# Fitting a minibinder to a patch of grease and acid

How does a small protein grip a surface where hydrophobic side chains sit beside carboxylates and exposed loop backbone? The greasy groups favor burial, while the polar ones need new partners for any water they give up. That was the problem posed to an 84-residue helical minibinder by a DUF768 domain-containing protein from the Rhizobium/Agrobacterium group. All structures and binding changes here were computed by a prediction model, not measured.

Target sequence: MSTDLTRIRNAGWTLWDPIGLKDGAQPPEEAVDEYDSYLLQVIDMLRHGEPVEMAIDFLMEIESEHMALGPQPDARDRATETVEALQELA

Starting binder: MSKLLRELRKRFKLIYRYKVVEPAKDPEIRARQRELLRELENAESRETMVRIMSEMLELMKSVPEVSERSANMLRNIFSSVKAQ

Folding the sequences together gives this model.
Amino acid sequence: MSTDLTRIRNAGWTLWDPIGLKDGAQPPEEAVDEYDSYLLQVIDMLRHGEPVEMAIDFLMEIESEHMALGPQPDARDRATETVEALQELA
Amino acid sequence: MSKLLRELRKRFKLIYRYKVVEPAKDPEIRARQRELLRELENAESRETMVRIMSEMLELMKSVPEVSERSANMLRNIFSSVKAQ
Repeated sequence: MSTDLTRIRNAGWTLWDPIGLKDGAQPPEEAVDEYDSYLLQVIDMLRHGEPVEMAIDFLMEIESEHMALGPQPDARDRATETVEALQELA
Repeated sequence: MSKLLRELRKRFKLIYRYKVVEPAKDPEIRARQRELLRELENAESRETMVRIMSEMLELMKSVPEVSERSANMLRNIFSSVKAQ
């Protein structure tokens, strides 16, 4: 696994974690890649010059609708922190 | 079975295993929950998933340690599976 994927994945588990599976040190092994595709899509959006707000809205839509987790009061704050971290890796 | 249904199944399983089974204290409840997780993994239709998930949600009521957030996430996923 590349250093870039490791950092992207860690940002997702540390900052986003919409399911809340990381309780303590590490995500469960069976779930480690659960967020990868969404985070890589954000990286792709940022690399193509999409506005930061579009990437934030994307993570919010994924969490509430695609993942079917519903709205959460902290969702925008978590998505914002995540996108800001991913900008440094894009 | 559609890609979306498989993703919803996996997500439901992950949340249920770590937020419902792990905090359950009663060994009979935990054993039944693990049995239902195996049945869910093997489900090949939306209708079978709905029946199993419904039973899993009912059994979850016997685990007071489950957070309201986790219960809500599971109920939301269940509703999405039913709407498919």

A script made each candidate by mutating the incumbent, the best binder so far. Mutated residues always belong to the binder, and the residues they contact belong to the target.

## 1. E7->R, N76->R, S80->E

On helix 1, E7 grazed target Y38 and H66. On helix 4, N76 lay against target L69 and hydrogen-bonded to its backbone, while S80 brushed A68.

The candidate was a poorer predicted binder and was dropped. R7 bonded to H66, E80 found no steady partner, and R76 spread over A68, L69 and G70 without the backbone bond. That loss may have mattered, though it was not isolated.

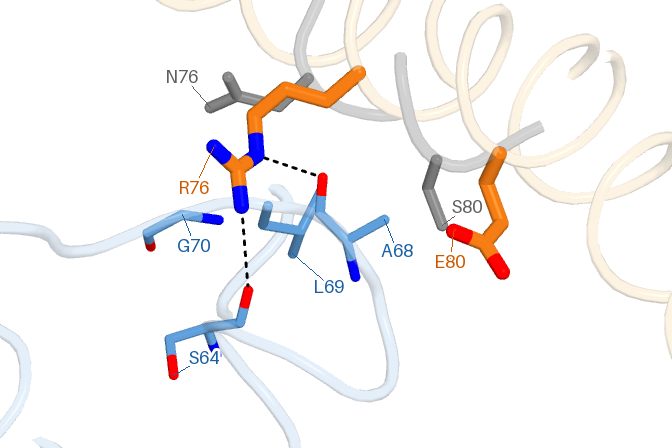
N76->R and S80->E near target A68, L69 and G70, with old side chains gray, new ones orange and target residues blue. Only one of the repeated predictions is pictured each time, with dashes for its possible hydrogen bonds; the description keeps to bonds found in a majority of the models.

## 2. E7->R, K10->N, T48->S

E7 skimmed target Y38 and H66, while K10, a turn along helix 1, formed salt bridges with D33 and E34. T48, on helix 3, had no lasting contact.

These mutations were expected to hurt badly and were discarded. Positions 7 and 48 behaved much as before, but N10 lost both bridges. Removing a positive charge beside two acids was the likeliest cause.

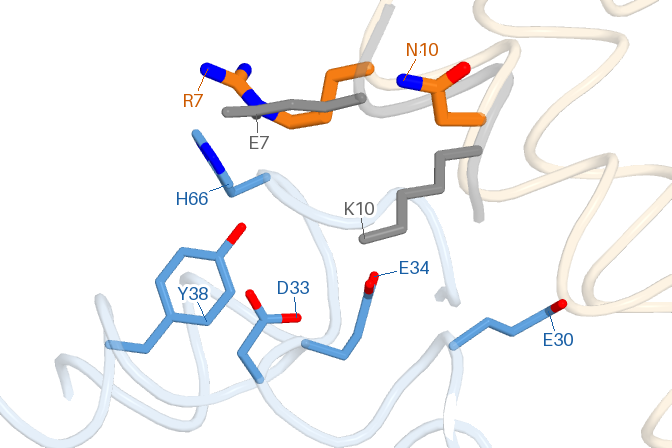
K10->N and E7->R beside target D33, E34, Y38 and H66.

## 3. M73->L

M73, on helix 4, rested against the target's hydrophobic I19 and L69.

Leucine made a better predicted binder, which became the incumbent. It touched the same pair, while binder K19 gained a salt bridge to target D23 and binder I77 left A68. A less flexible side chain may have settled more easily, but the contacts offered no clear explanation.

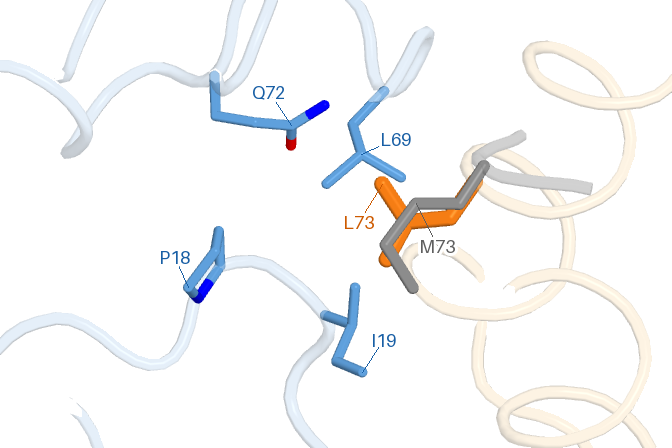
M73->L beside target I19 and L69.

## 4. L14->H

L14, on helix 1, nestled among target L21, E30 and A31.

This was a far poorer predicted binder, and leucine stayed. The model could not place the candidate with confidence, leaving no contacts to interpret. A polar ring plausibly suited this partly greasy spot badly.

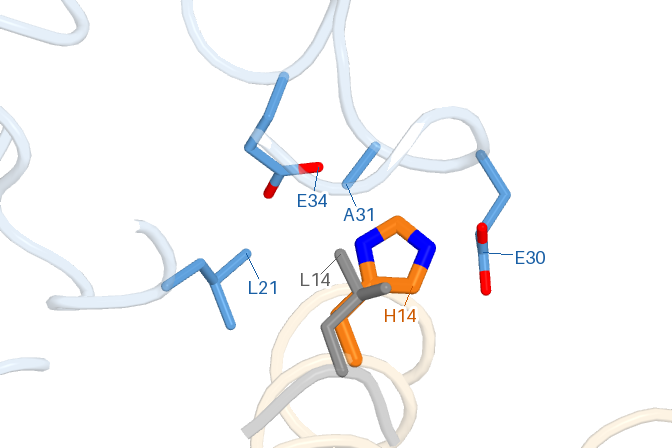
L14->H with target L21, E30, A31 and E34.

## 5. L4->R, R17->E, L73->M

On helix 1, L4 just reached target H66 and R17 paired with E30. L73 covered I19 and L69.

Predicted binding was about unchanged, so the incumbent stood. R4 hydrogen-bonded to the backbone of E65 and H66, E17 faced the like charge of E30, and M73 kept leucine's partners. A gain at position 4 may have offset costs at the other two.

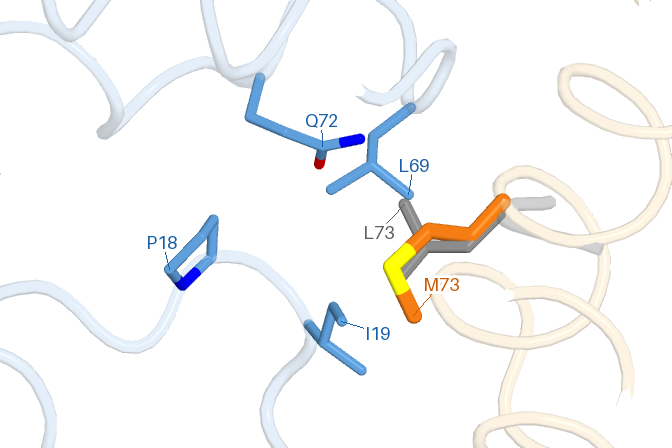
L73->M beside target I19 and L69.

## 6. R11->V, R69->F

R11, on helix 1, bridged to target E34, hydrogen-bonded to Y38 and leaned on M67. R69, on helix 4, bonded to the backbone of P18, close to the target's positive R78.

The pair was expected to hurt severely and was rejected. V11 touched I19 and M67, but F69 only grazed Q72, and binder L14, L73 and N76 each lost some packing. Removing both arginines' polar links may have loosened the wider interface.

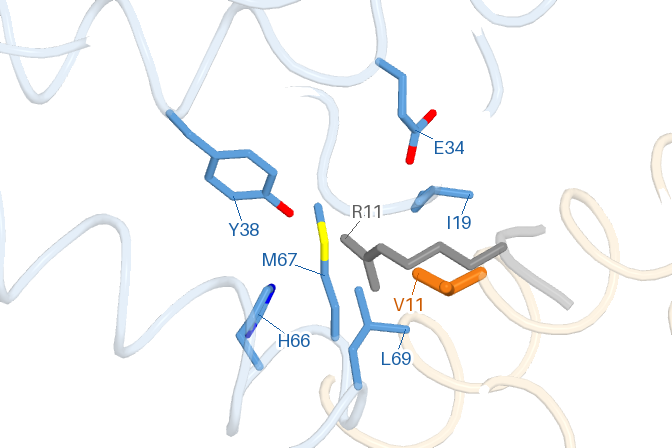
R11->V among target I19, E34, Y38 and M67.

## 7. L73->K

L73 made hydrophobic contact with target I19 and L69.

Lysine was expected neither to help nor to hurt, and leucine remained. K73 still lay on L69 and hydrogen-bonded to the backbone of P18 and I19, while binder R69 traded its P18 bond for a salt bridge to target D74. Polar contacts apparently could stand in for some packing here.

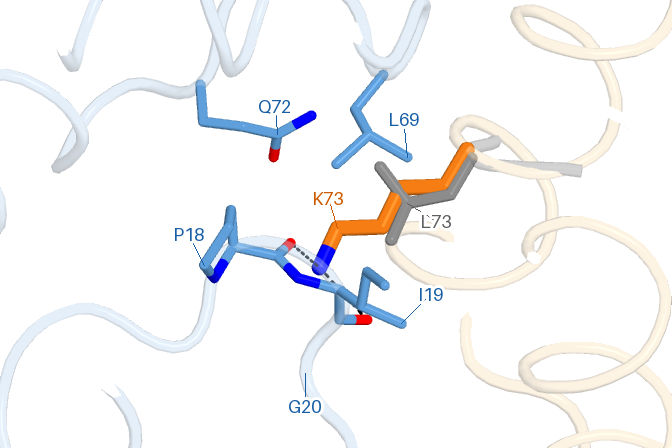
L73->K near target P18, I19 and L69.

## 8. R11->L, R17->K, L73->N

R11 engaged target E34, Y38 and M67, R17 bridged to E30, and L73 sat on I19 and L69.

The result was a better predicted binder, and all three mutations were carried forward. L11 fitted against I19, E34 and M67, K17 preserved the E30 bridge, and N73 retained L69. Leucine's hydrophobic fit may have outweighed arginine's lost polar bonds, but no single mutation could claim the gain.

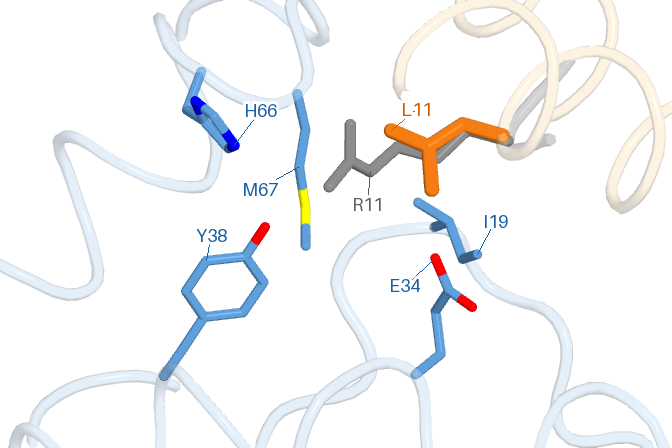
R11->L among target I19, E34, Y38 and M67.

## 9. L11->E, N73->S

L11 contacted target I19, E34 and M67, and N73 touched L69.

Together the mutations were expected to hurt, and neither was kept. E11 still met I19 and M67, putting a carboxylate on a greasy surface near acidic E34, while the shorter S73 scarcely reached L69. Either could have been responsible.

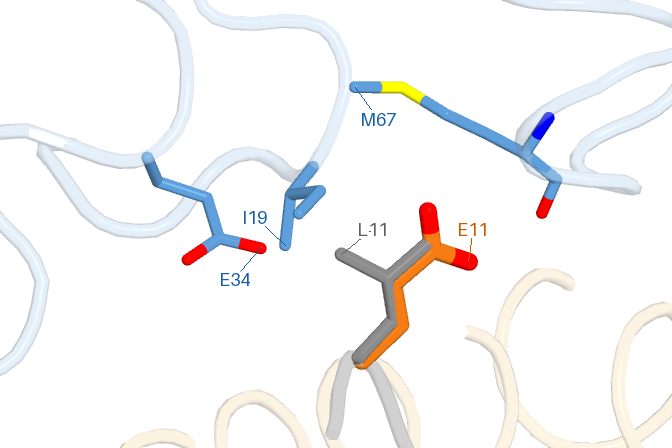
L11->E beside target I19, E34 and M67.

## 10. K19->Y

Binder K19, on helix 1, hydrogen-bonded to the backbone of target G20 and lay along L21.

Tyrosine gave a far poorer predicted binder and was set aside. Yet Y19 touched both G20 and L21 and bonded to their backbones, so the contacts did not explain the drop. Losing a positive charge near target D23 was one possibility, although this incumbent lacked that salt bridge.

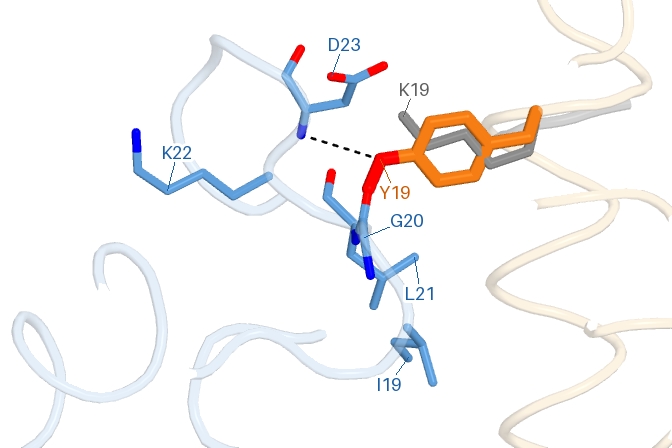
K19->Y along target G20, L21, K22 and D23.

## 11. E7->I, R69->K

E7 now hydrogen-bonded to target H66, and R69 to the backbone of D17 and P18.

The candidate was a comparable predicted binder and did not replace the incumbent. I7 rested on H66, K69 only brushed P18 and Q72, and binder K19 regained target D23. Arginine's backbone bonds were perhaps dispensable, or the gains compensated for them.

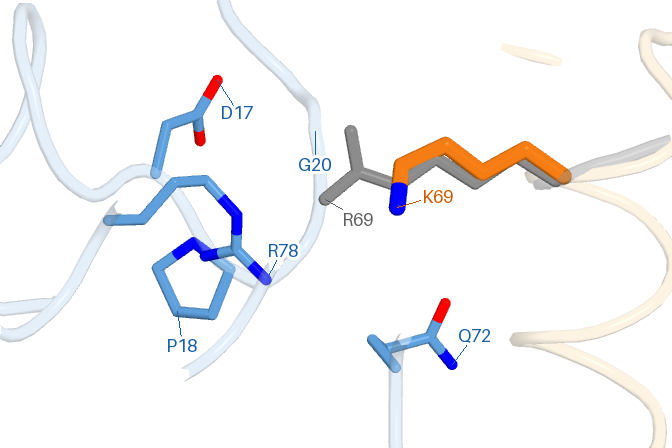
R69->K near target D17, P18, Q72 and R78.

## 12. R69->F, N73->Y

R69 held the target backbone at D17 and P18, with N73 against L69.

This combination was expected to hurt greatly and went no further. F69 made only glancing contacts, while Y73 covered I19 and L69 and bonded to the backbone of M67. Binder L11 and L14 both left target E34, suggesting that the rings had shifted how the binder sat.

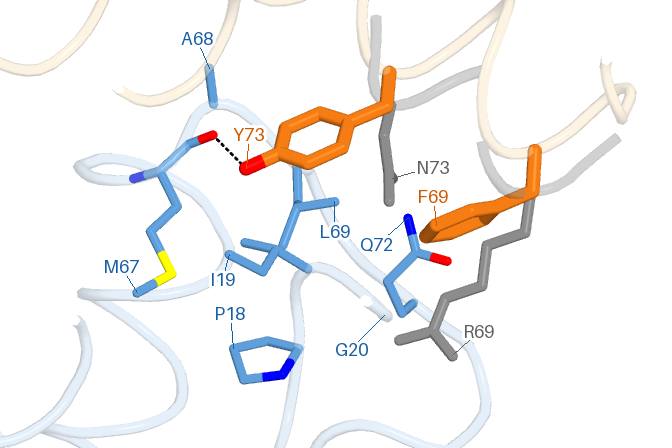
N73->Y and R69->F near target P18, I19, M67 and L69.

## 13. Y18->P, I52->V, N76->H

Y18, on helix 1, lay against target P28 and E30 and hydrogen-bonded to the latter. I52, on helix 3, had no steady partner, and N76 bonded to the backbone of L69.

A far poorer predicted binder resulted, leaving the incumbent in place. P18 in the binder merely skimmed target L21, and H76 touched L69 without the bond. Proline probably cost both the ring's contacts and some helix stability, though its effect was not separated from the others.

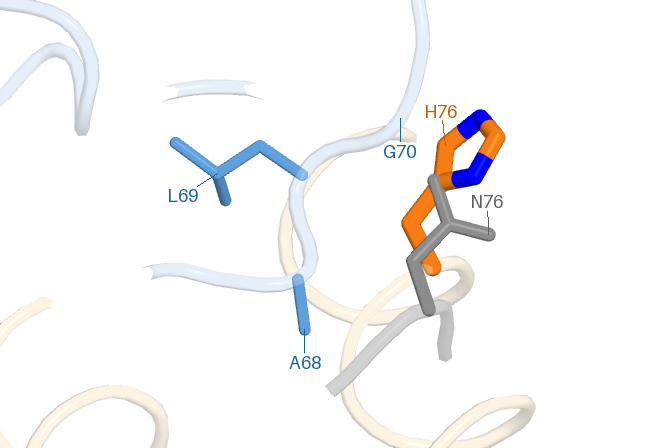
N76->H beside target A68, L69 and G70.

## 14. L4->R, K10->R

L4 made slight contact with target H66, while K10 lay against E34 and formed a salt bridge with it.

These mutations were expected to help, and the candidate became the incumbent. R4 rested on H66 and bonded to the backbone of E65 and H66. R10 kept the E34 bridge and reached the backbone of E30, and binder K19 again paired with target D23. Arginine's ability to donate several hydrogen bonds may have paid off at either position.

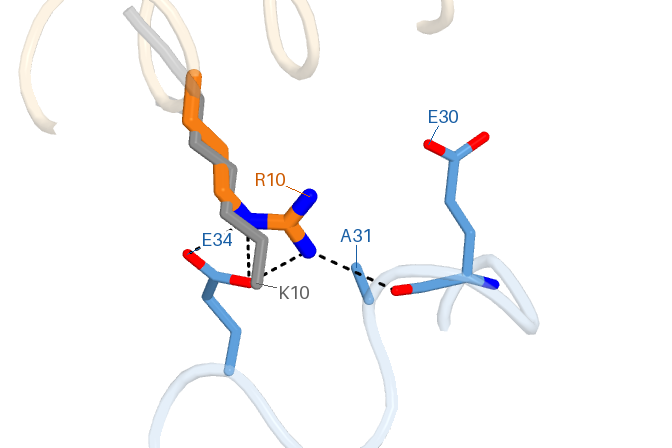
K10->R beside target E30, A31 and E34.

## 15. E7->R, R10->K, N73->M

E7 grazed target H66, and R10 engaged E30 and E34. N73 touched L69 and now bonded to the backbone of I19.

Little change in binding was expected, and the incumbent held. R7 hydrogen-bonded to H66 and took over the packing there from binder R4. K10 kept the E34 bridge, and M73 covered I19 and L69. It looked like an even exchange of contacts.

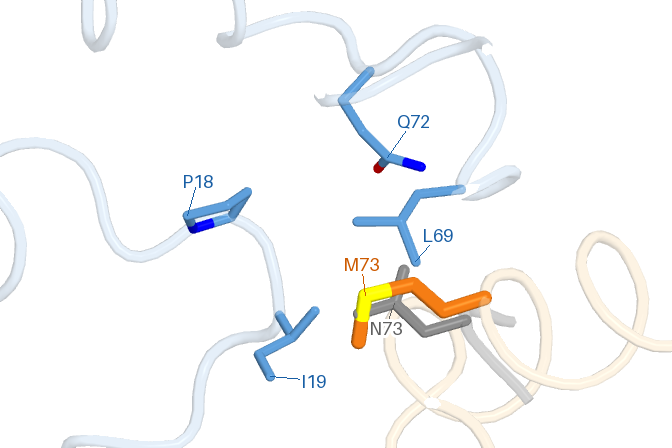
N73->M beside target I19 and L69.

## 16. N73->H

N73 combined a backbone bond to target I19 with packing against L69.

Histidine made a similar predicted binder, so asparagine stayed. H73 gave up the bond and lay against both residues, again suggesting that this position could use either kind of contact.

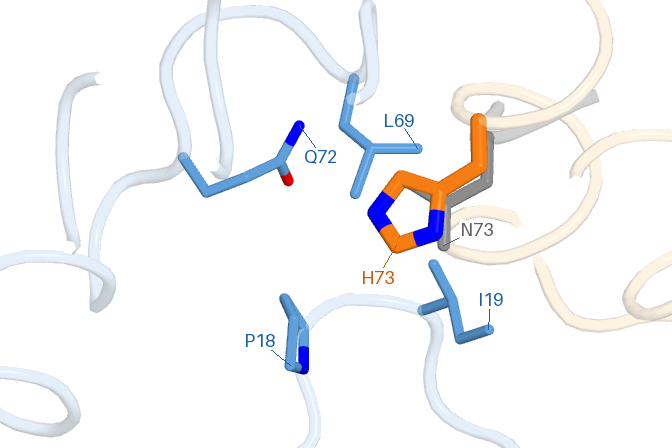
N73->H beside target I19 and L69.

## 17. K19->Y, R69->N, N73->F

K19 bonded to the target backbone at G20 and L21 and bridged to D23. R69 and N73 held the same loop at D17, P18 and I19.

The candidate was a far poorer predicted binder and was discarded. No reliable bound arrangement emerged. K19->Y, already expected to hurt badly alone, might have sufficed, though all three mutations altered partners of one loop.

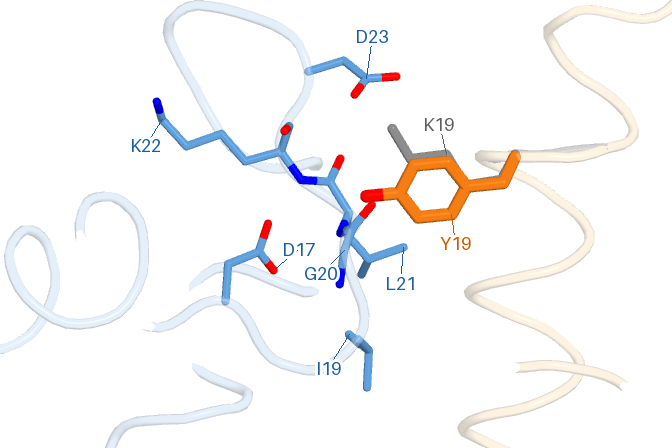
K19->Y near target G20, L21 and D23, with the candidate laid onto the earlier design's pose.

## 18. R4->Y, I77->Y

R4 bonded to the backbone of target E65 and H66, and I77, on helix 4, touched L69.

The tyrosines were expected to hurt heavily and were not adopted. Y4 kept only the E65 bond. Y77 spread across M67, A68 and L69 and bonded to the backbone of M67, while binder L11 lost I19 and M67. The added bulk may have pried that leucine away.

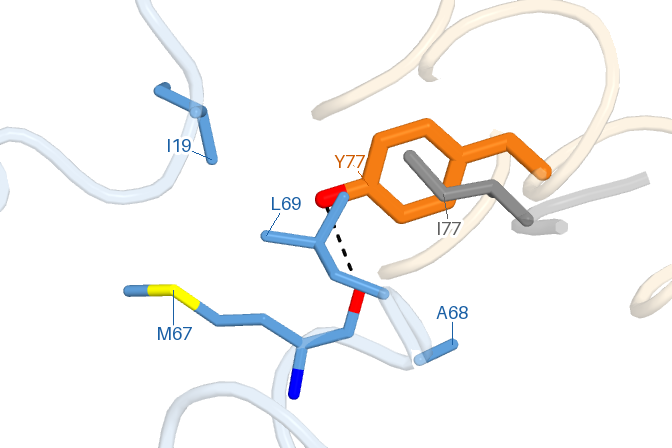
I77->Y near target I19, M67, A68 and L69.

## The final design

Candidate 14 was the best overall, a far better predicted binder than the start, with a confidently modelled interface. Its net mutations were L4->R, K10->R, R11->L, R17->K and M73->N.

Final sequence: MSKRLRELRRLFKLIYKYKVVEPAKDPEIRARQRELLRELENAESRETMVRIMSEMLELMKSVPEVSERSANNLRNIFSSVKAQ

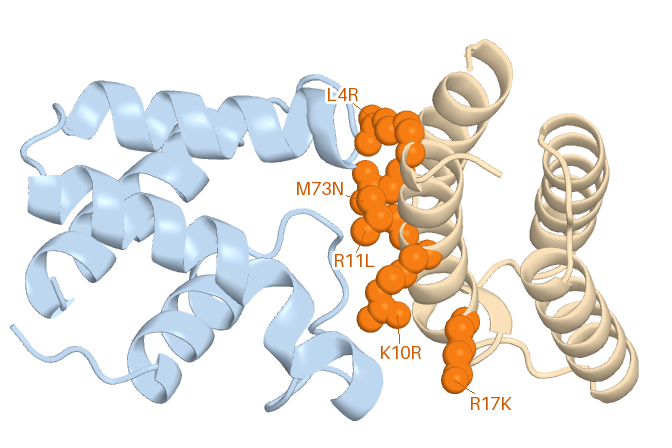
The final complex, with the target pale blue, the binder pale orange and side chains that differ from the start as orange spheres.

## What this target wants

On binder helix 1, the predictions favored a hydrophobic strip edged with positive charge. L11, L14 and I15 covered target I19, L21, A31 and M67, and Y18 lay on P28 and E30. Around them, binder R10, K17 and K19 paired with target E34, E30 and D23, respectively, while R4 reached the backbone of E65 and H66.

On helix 4, they favored hydrogen bonds to loop backbone from R69, N73 and N76, with both asparagines and I77 against target L69. Position 73 was permissive: leucine beat methionine, lysine matched leucine, and histidine matched asparagine.

The clearest things to avoid were histidine at binder position 14 and tyrosine at 19, each expected to hurt badly alone. With less certainty, since they came in combinations, the predictions also disfavored losing the charge at 10, an acid at 11, proline at 18, replacing N76, and phenylalanine or tyrosine at 4, 69, 73 or 77.